Student: The target is a MADF domain-containing protein from Lithocarpus litseifolius: MEQLKERDGAIDFFLMTAATNVDWYNDSTDIQRSKLVTIANAVNFKFGTTLDSMNVKVIWAKVRARWETWVRTKHHVRSDKADYTTGTFQISKFTWDRLSRIVLDFEVFRRQPMISPNMVCSVFNCTPSRPTPDEHSNSRQNMSSGGTSSGKRLPSLKEVENEEIAASMRKVYEIDELANLEEYINFCFTVFEDPKIREVFNYLLKKLLRRQYIIKKDDSLQ

The starting design is a 63-residue minibinder: MKKKKLEKQKKMLIKAIESAFFLGARFLKKNKKGSSKNSKKKFLEEAFKELLKAKKEVEKFEQ

Structure prediction before any mutation:
Amino acid sequence: MEQLKERDGAIDFFLMTAATNVDWYNDSTDIQRSKLVTIANAVNFKFGTTLDSMNVKVIWAKVRARWETWVRTKHHVRSDKADYTTGTFQISKFTWDRLSRIVLDFEVFRRQPMISPNMVCSVFNCTPSRPTPDEHSNSRQNMSSGGTSSGKRLPSLKEVENEEIAASMRKVYEIDELANLEEYINFCFTVFEDPKIREVFNYLLKKLLRRQYIIKKDDSLQ
Amino acid sequence: MKKKKLEKQKKMLIKAIESAFFLGARFLKKNKKGSSKNSKKKFLEEAFKELLKAKKEVEKFEQ
Repeated sequence: MEQLKERDGAIDFFLMTAATNVDWYNDSTDIQRSKLVTIANAVNFKFGTTLDSMNVKVIWAKVRARWETWVRTKHHVRSDKADYTTGTFQISKFTWDRLSRIVLDFEVFRRQPMISPNMVCSVFNCTPSRPTPDEHSNSRQNMSSGGTSSGKRLPSLKEVENEEIAASMRKVYEIDELANLEEYINFCFTVFEDPKIREVFNYLLKKLLRRQYIIKKDDSLQ
Repeated sequence: MKKKKLEKQKKMLIKAIESAFFLGARFLKKNKKGSSKNSKKKFLEEAFKELLKAKKEVEKFEQ
């Protein structure tokens, strides 16, 4: 990773080259060993690096894991707070402090912005530059909602709870009156720890979202 | 008329949620003498009661 950071354009070239060697259609995000060597040789030739196949595998796994953390962080904050220019989130110190108490890996972007955020986003899901694969579009949605590298195993009780809280927070962020009030966002994290409160609150959020949708649709017809 | 009714119902639901959270937030800030676990439990119980009241109001709206 450090070799790529020291050379202009090396990370973007690595990401693009590695992404063309992933078999997205067979539900695999791993790169075959022979292709890892090909990627290493291409990067080494162009940038004068000394990567081997294991270096490529580790770098790819780290970038993928960091993207999955970015997606989870985006689900816990307002979506318009994701800043793909800086590779971080435009949120207050108070909101960062609350996130770190719930899931520690969410704070990573506070100290260490995502490197090459536009290229990472293009590679993993934000810009459709691939052909439209019917099978893969369903898999992509499932991967985004299923979270990190553990999507094919039974999640732990903590992982299930974190996803339920994240789903509730996404509803809060969609309600105009709640999404702009940082105090409510942070207290929502507190109350969503209780599953009985989550259930009643999700009911109310659903009724709010339905009314907001109807009101906005009526406004657009005027 | 229909839009105005929906906006009124939405505003009532927002105020109910705000009431549950503001009361609980002020309760937590003022009550530091007990254990934080006991204070948090009381806050969550009061917030739950307020949210249940709001749920009953929504159920009336949809009768």

How does it sit?

Tutor: Its two helices lie against a mostly helical, hydrophobic surface. Residues numbered up to 63 here are the binder's, and higher numbers are the target's. Helix 1 sets L13, I14, I17 and F21 against a patch including L178, F187, F201 and L208. Helix 2 lays L44, F48 and L51 along V191, I197, V200 and L204, and salt bridges ring the edges. All structures and binding changes come from a computational model, not from measurement.

Student: What happens with K10A, I17M and F48A together?

Tutor: Predicted affinity falls. In helix 1, M17 reaches more of the target than isoleucine, but A10 gives up a salt bridge to E177 and a hydrogen bond to Q212. In helix 2, F48 covers K196, I197 and V200, while alanine keeps only I197. The losses may outweigh the new packing, though the three effects can't be separated.

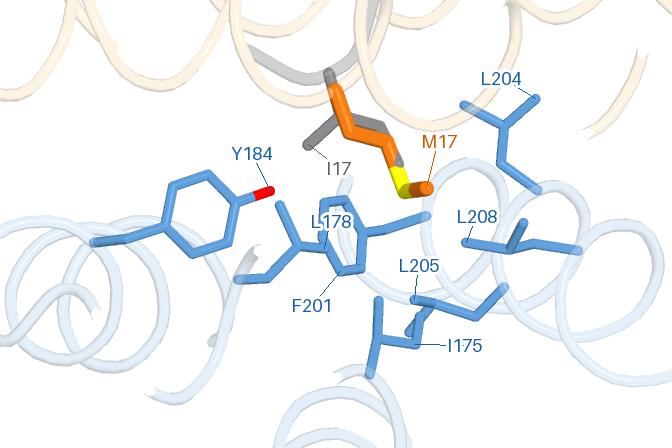
I17M near target L178, F201 and L204, with the old side chain gray, the new one orange and target residues blue. Throughout, dashed lines are the polar contacts of just the one model drawn; the text counts only contacts that most of the models share.

Student: And K55M, in helix 2 of the starting design?

Tutor: It is a predicted loss, so the start stays the best design so far. Lysine and methionine both rest on V200 and Y203, leaving the drop unexplained by contacts.

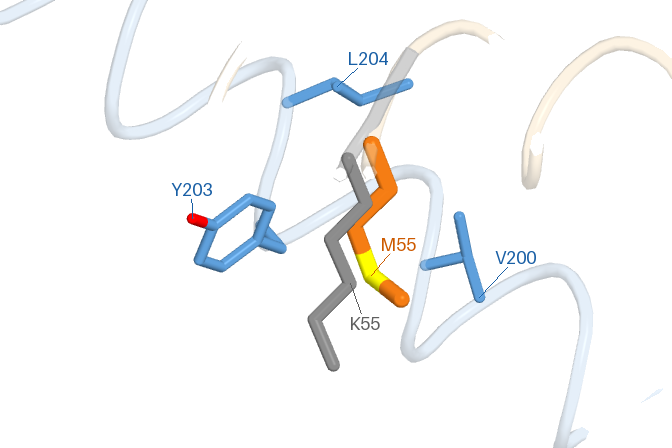
K55M beside target V200, Y203 and L204.

Student: What about A47I?

Tutor: That design is more likely to bind, by the model. Alanine at this helix 2 position makes no lasting contact, whereas isoleucine reaches F187, V191 and I197. It probably fills a hydrophobic gap, shielding those side chains from water. A47I is carried forward.

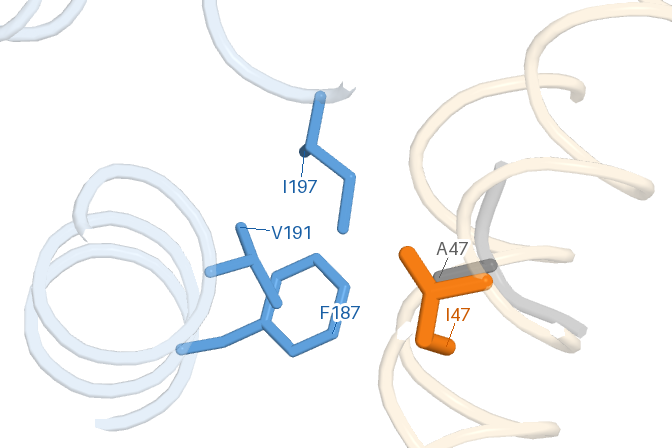
A47I among target F187, V191 and I197, with the old binder overlaid on the new pose.

Student: What does the same substitution do further along, as A54I?

Tutor: Predicted affinity is about unchanged, and A54 stays. Either side chain meets only L204, so the extra bulk finds no new partner. Nearby, V58 gains L204 while L52 loses V200.

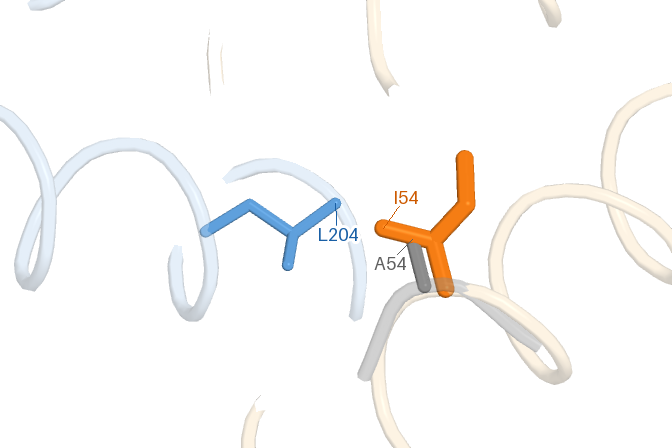
A54I next to target L204.

Student: How do F48K and V58L fare?

Tutor: They bring a large predicted loss. L58 keeps valine's contacts with Y203 and K207, but K48 retains only I197, letting go of K196 and V200. Replacing an aromatic ring with a positive charge beside hydrophobic residues and a target lysine is the likelier cause, though this pair doesn't isolate it.

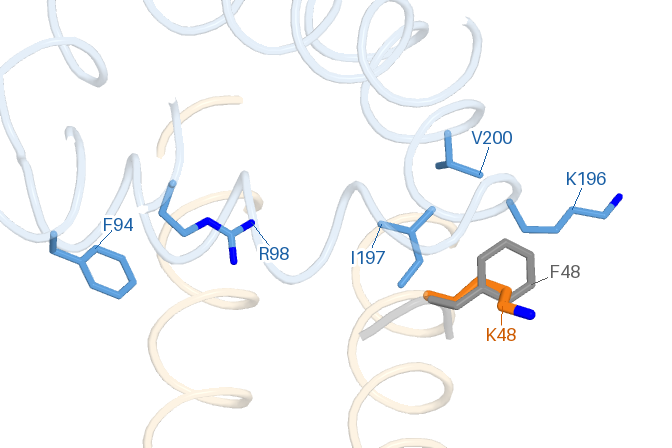
F48K near target K196, I197 and V200.

Student: And I47T, F48M and L51V, all in helix 2?

Tutor: Predicted affinity falls sharply. T47 and M48 keep their predecessors' partners, while the shorter V51 loses L204. In helix 1, I17 leaves L178 and E18 loses its hydrogen bond to Y184. A polar threonine, a missing ring and a shorter branch may together fill this hydrophobic surface less well, even while touching mostly the same residues.

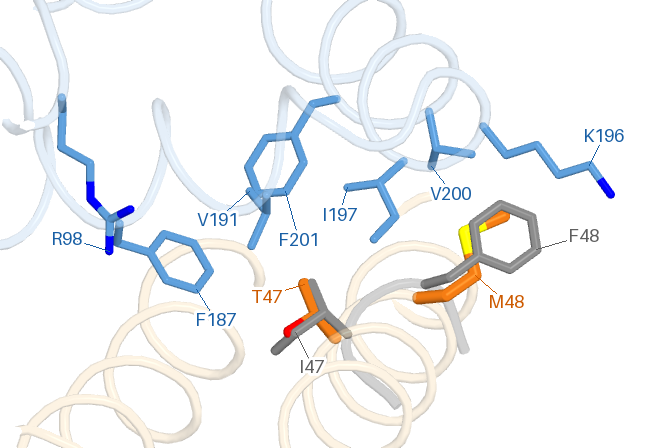
F48M and I47T facing target F187, V191, K196, I197 and V200.

Student: What does E18L do in helix 1?

Tutor: The design is about as likely to bind, by the model, so E18 remains. Glutamate lies against Y184 and hydrogen-bonds to it; leucine drops that bond and touches both Y184 and L178. The added hydrophobic contact may roughly repay the lost polar one.

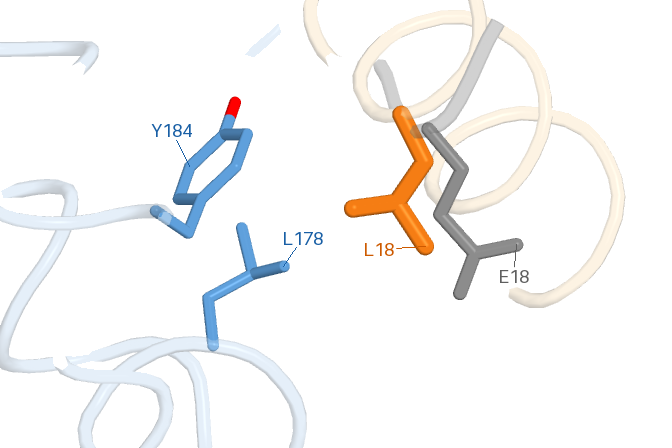
E18L beside target L178 and Y184.

Student: What about K3R, L13I and I14M?

Tutor: These helix 1 mutations give a predicted gain. R3 keeps lysine's salt bridge to D219, adds one to D218 and leans on I215; arginine's broad charged group suits neighbouring acids. I13 adds L204 to leucine's K207 and L208, while M14 keeps E177, L178 and L208. Some contacts go, including K10's hydrogen bond to Q212 and E18's packing on Y184. No one mutation can be credited, and all three join A47I in the best design so far.

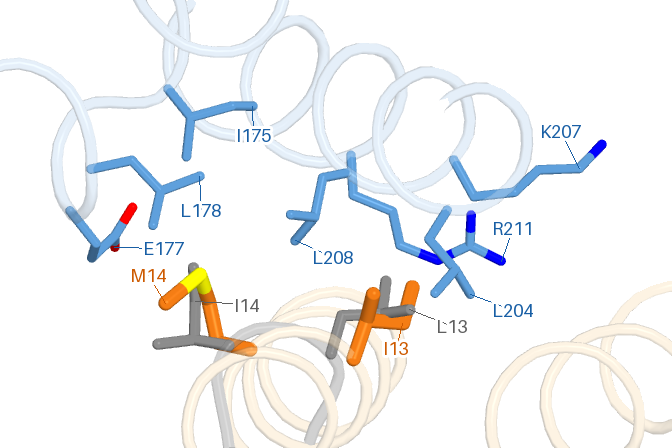
I14M and L13I against target E177, L178, L204, K207 and L208.

Student: Suppose that design takes K10E, K11D and V58L?

Tutor: Predicted affinity holds about level, and none is kept. E10 trades the salt bridge with E177 for a like-charge approach, perhaps offset by a hydrogen bond to Q212. Position 11 has no stable target contact either way, and L58 keeps K207 but loses Y203. Seeing V58L tolerated here adds to the suspicion on F48K earlier.

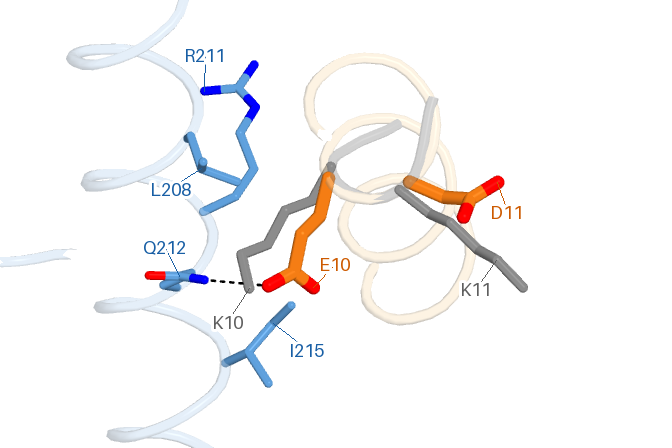
K10E and K11D with target L208, R211 and Q212, the old binder overlaid on the new pose.

Student: And F22A?

Tutor: There is no clear predicted change, and F22 stays. Neither side chain at this helix 1 position engages the target steadily, which probably explains why the ring is dispensable.

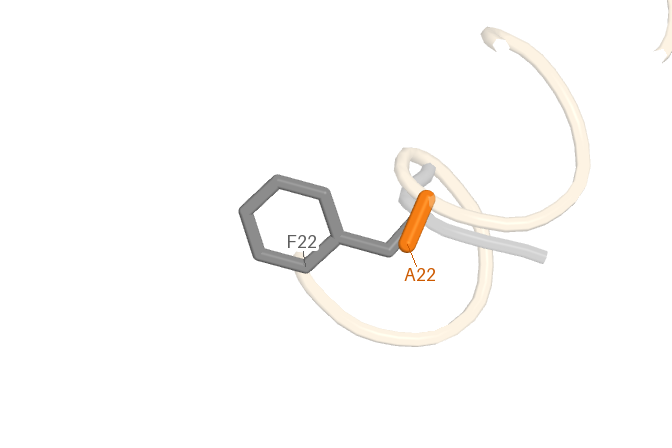
F22A, with no target residue near enough to draw.

Student: What comes of I17L with E18F?

Tutor: Predicted affinity rises. L17 keeps isoleucine's contact with F201 and adds L204 and a backbone hydrogen bond to Y184. E18 only grazes Y184 by this stage, whereas F18 lies against L178, L181 and Y184. Elsewhere, M14 gains I175 and K10 loses its salt bridge. A ring plausibly covers this hydrophobic patch more fully than leucine does in E18L, but the surrounding design differs and L17 may contribute. Both mutations are carried forward.

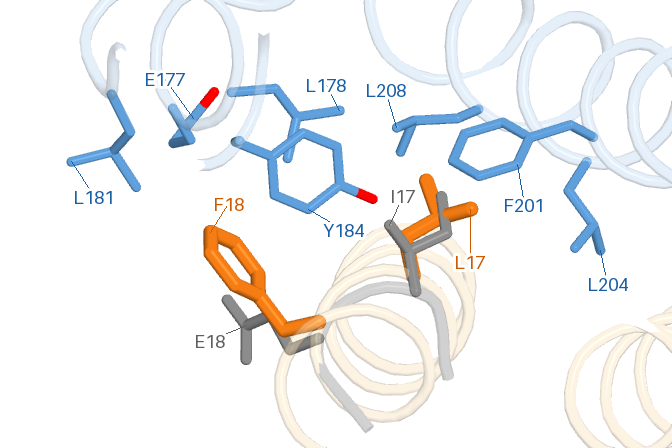
I17L and E18F among target L178, L181, Y184, F201 and L204.

Student: How about L6Q, L17W and I47Y?

Tutor: That design is far less likely to bind, by the model. It has no reliable predicted placement, so its new contacts can't be read. L6 ordinarily meets I214 and I215, L17 meets F201 and L204, and I47 meets F187, V191 and I197. Making the first polar and the others much bulkier may disrupt the fit of both helices.

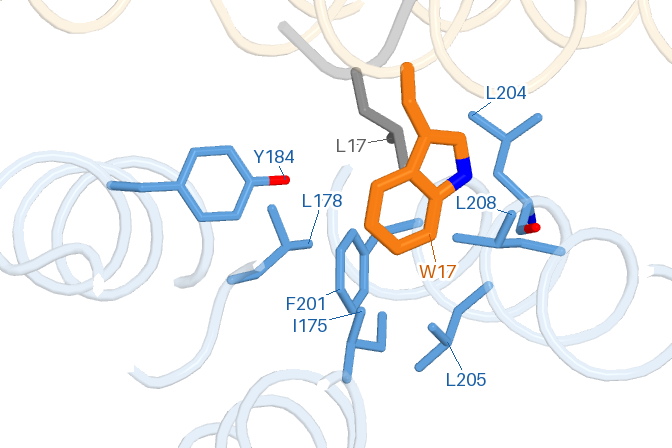
L17W with target L178, Y184, F201 and L204.

Student: What does K10E do alone in the best design so far?

Tutor: Predicted affinity barely moves, so lysine stays. K10 now touches only L208. Glutamate keeps that, adds R211, Q212 and I215, and hydrogen-bonds to Q212, but sits near the negative E177. Those effects may cancel.

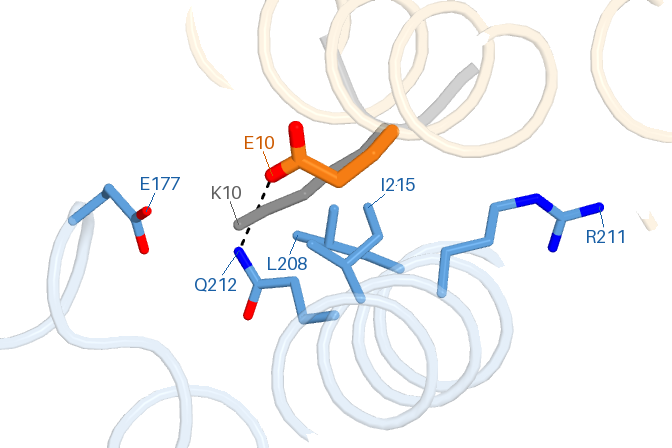
K10E near target E177, L208, R211 and Q212.

Student: And A25Q, in helix 1?

Tutor: It is neither a predicted gain nor a loss, and isn't adopted. Alanine has no regular partner and glutamine merely brushes E183, suggesting a position at the fringe of the interface.

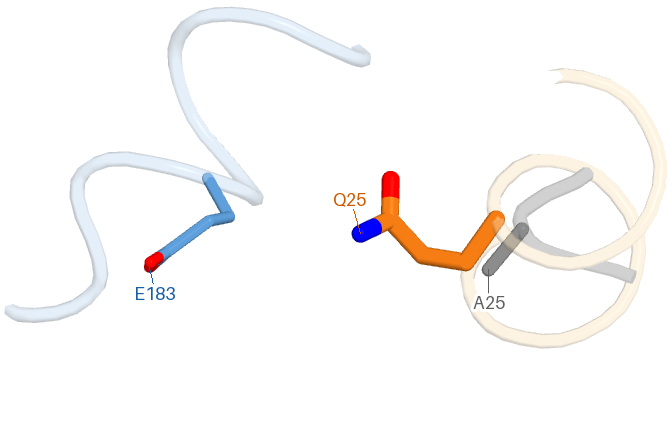
A25Q near target E183.

Student: What about I47Y by itself?

Tutor: The predicted loss is large. Tyrosine touches F187, V191 and I197, as isoleucine does, and even adds F201, so the contacts alone don't explain it. Its ring may crowd the site, or its hydroxyl may be buried without a partner. This mutation could account for much of the earlier loss alongside L6Q and L17W.

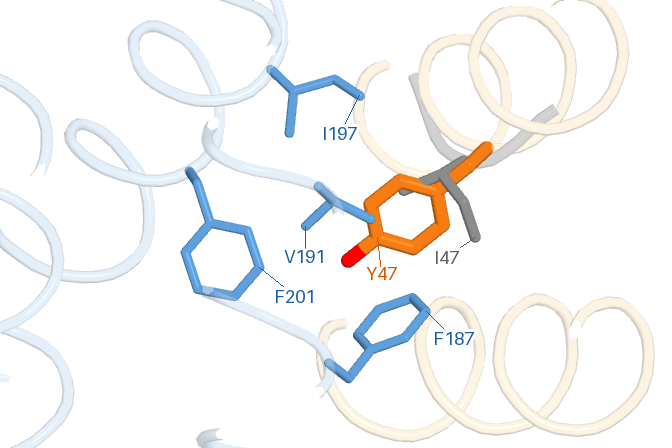
I47Y among target F187, V191, I197 and F201.

Student: And L6I, L44V and L51I?

Tutor: Predicted affinity stays much the same, and they aren't kept. I6 adds R211 to I214 and I215. V44 holds I197 but exchanges V191 for D194, and I51 adds I197 to V200 and F201. Together, these similar hydrophobic side chains seem to rearrange the packing without improving it.

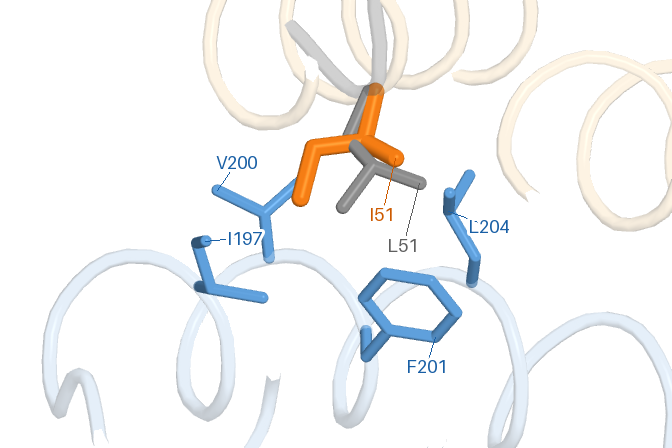
L51I beside target I197, V200 and F201.

Student: Which design is best overall?

Tutor: The one carrying K3R, L13I, I14M, I17L, E18F and A47I: MKRKKLEKQKKMIMKALFSAFFLGARFLKKNKKGSSKNSKKKFLEEIFKELLKAKKEVEKFEQ

By the model, it is far more likely to bind than the start, and its interface is confidently predicted.

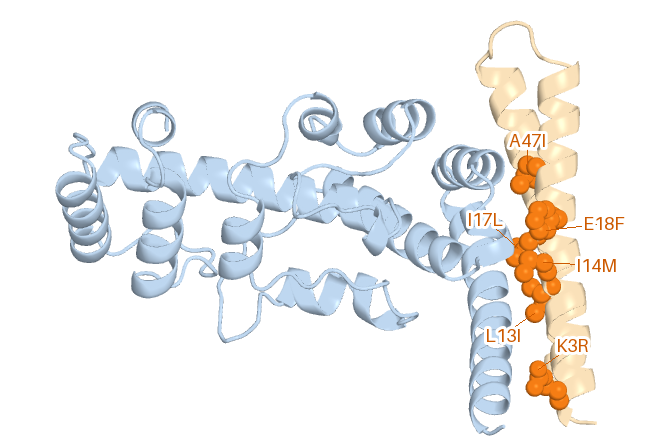
The final complex, with the target pale blue, the binder pale orange and the mutated side chains as orange spheres.

Student: So what does this target want from a binder?

Tutor: The predictions favor well-fitted hydrophobic side chains on both helices. The clearest case is binder position 47, facing F187, V191 and I197, where isoleucine beats both the smaller alanine and the larger tyrosine. Combined mutations suggest keeping aromatic F48 over I197 and V200, with an aliphatic residue such as leucine at 51. On helix 1, they favor I13, M14, L17 and F18 across the surface formed by L178, Y184, F201, L204 and L208.

At the edges, the favored design has R3 by D218 and D219, and lysine is preferred to methionine at 55. Positions 10, 11, 22, 25 and 54 seem indifferent to the substitutions in the designs that hold level. The predictions argue against tyrosine at 47 and against making the cluster at 47, 48 and 51 smaller or more polar.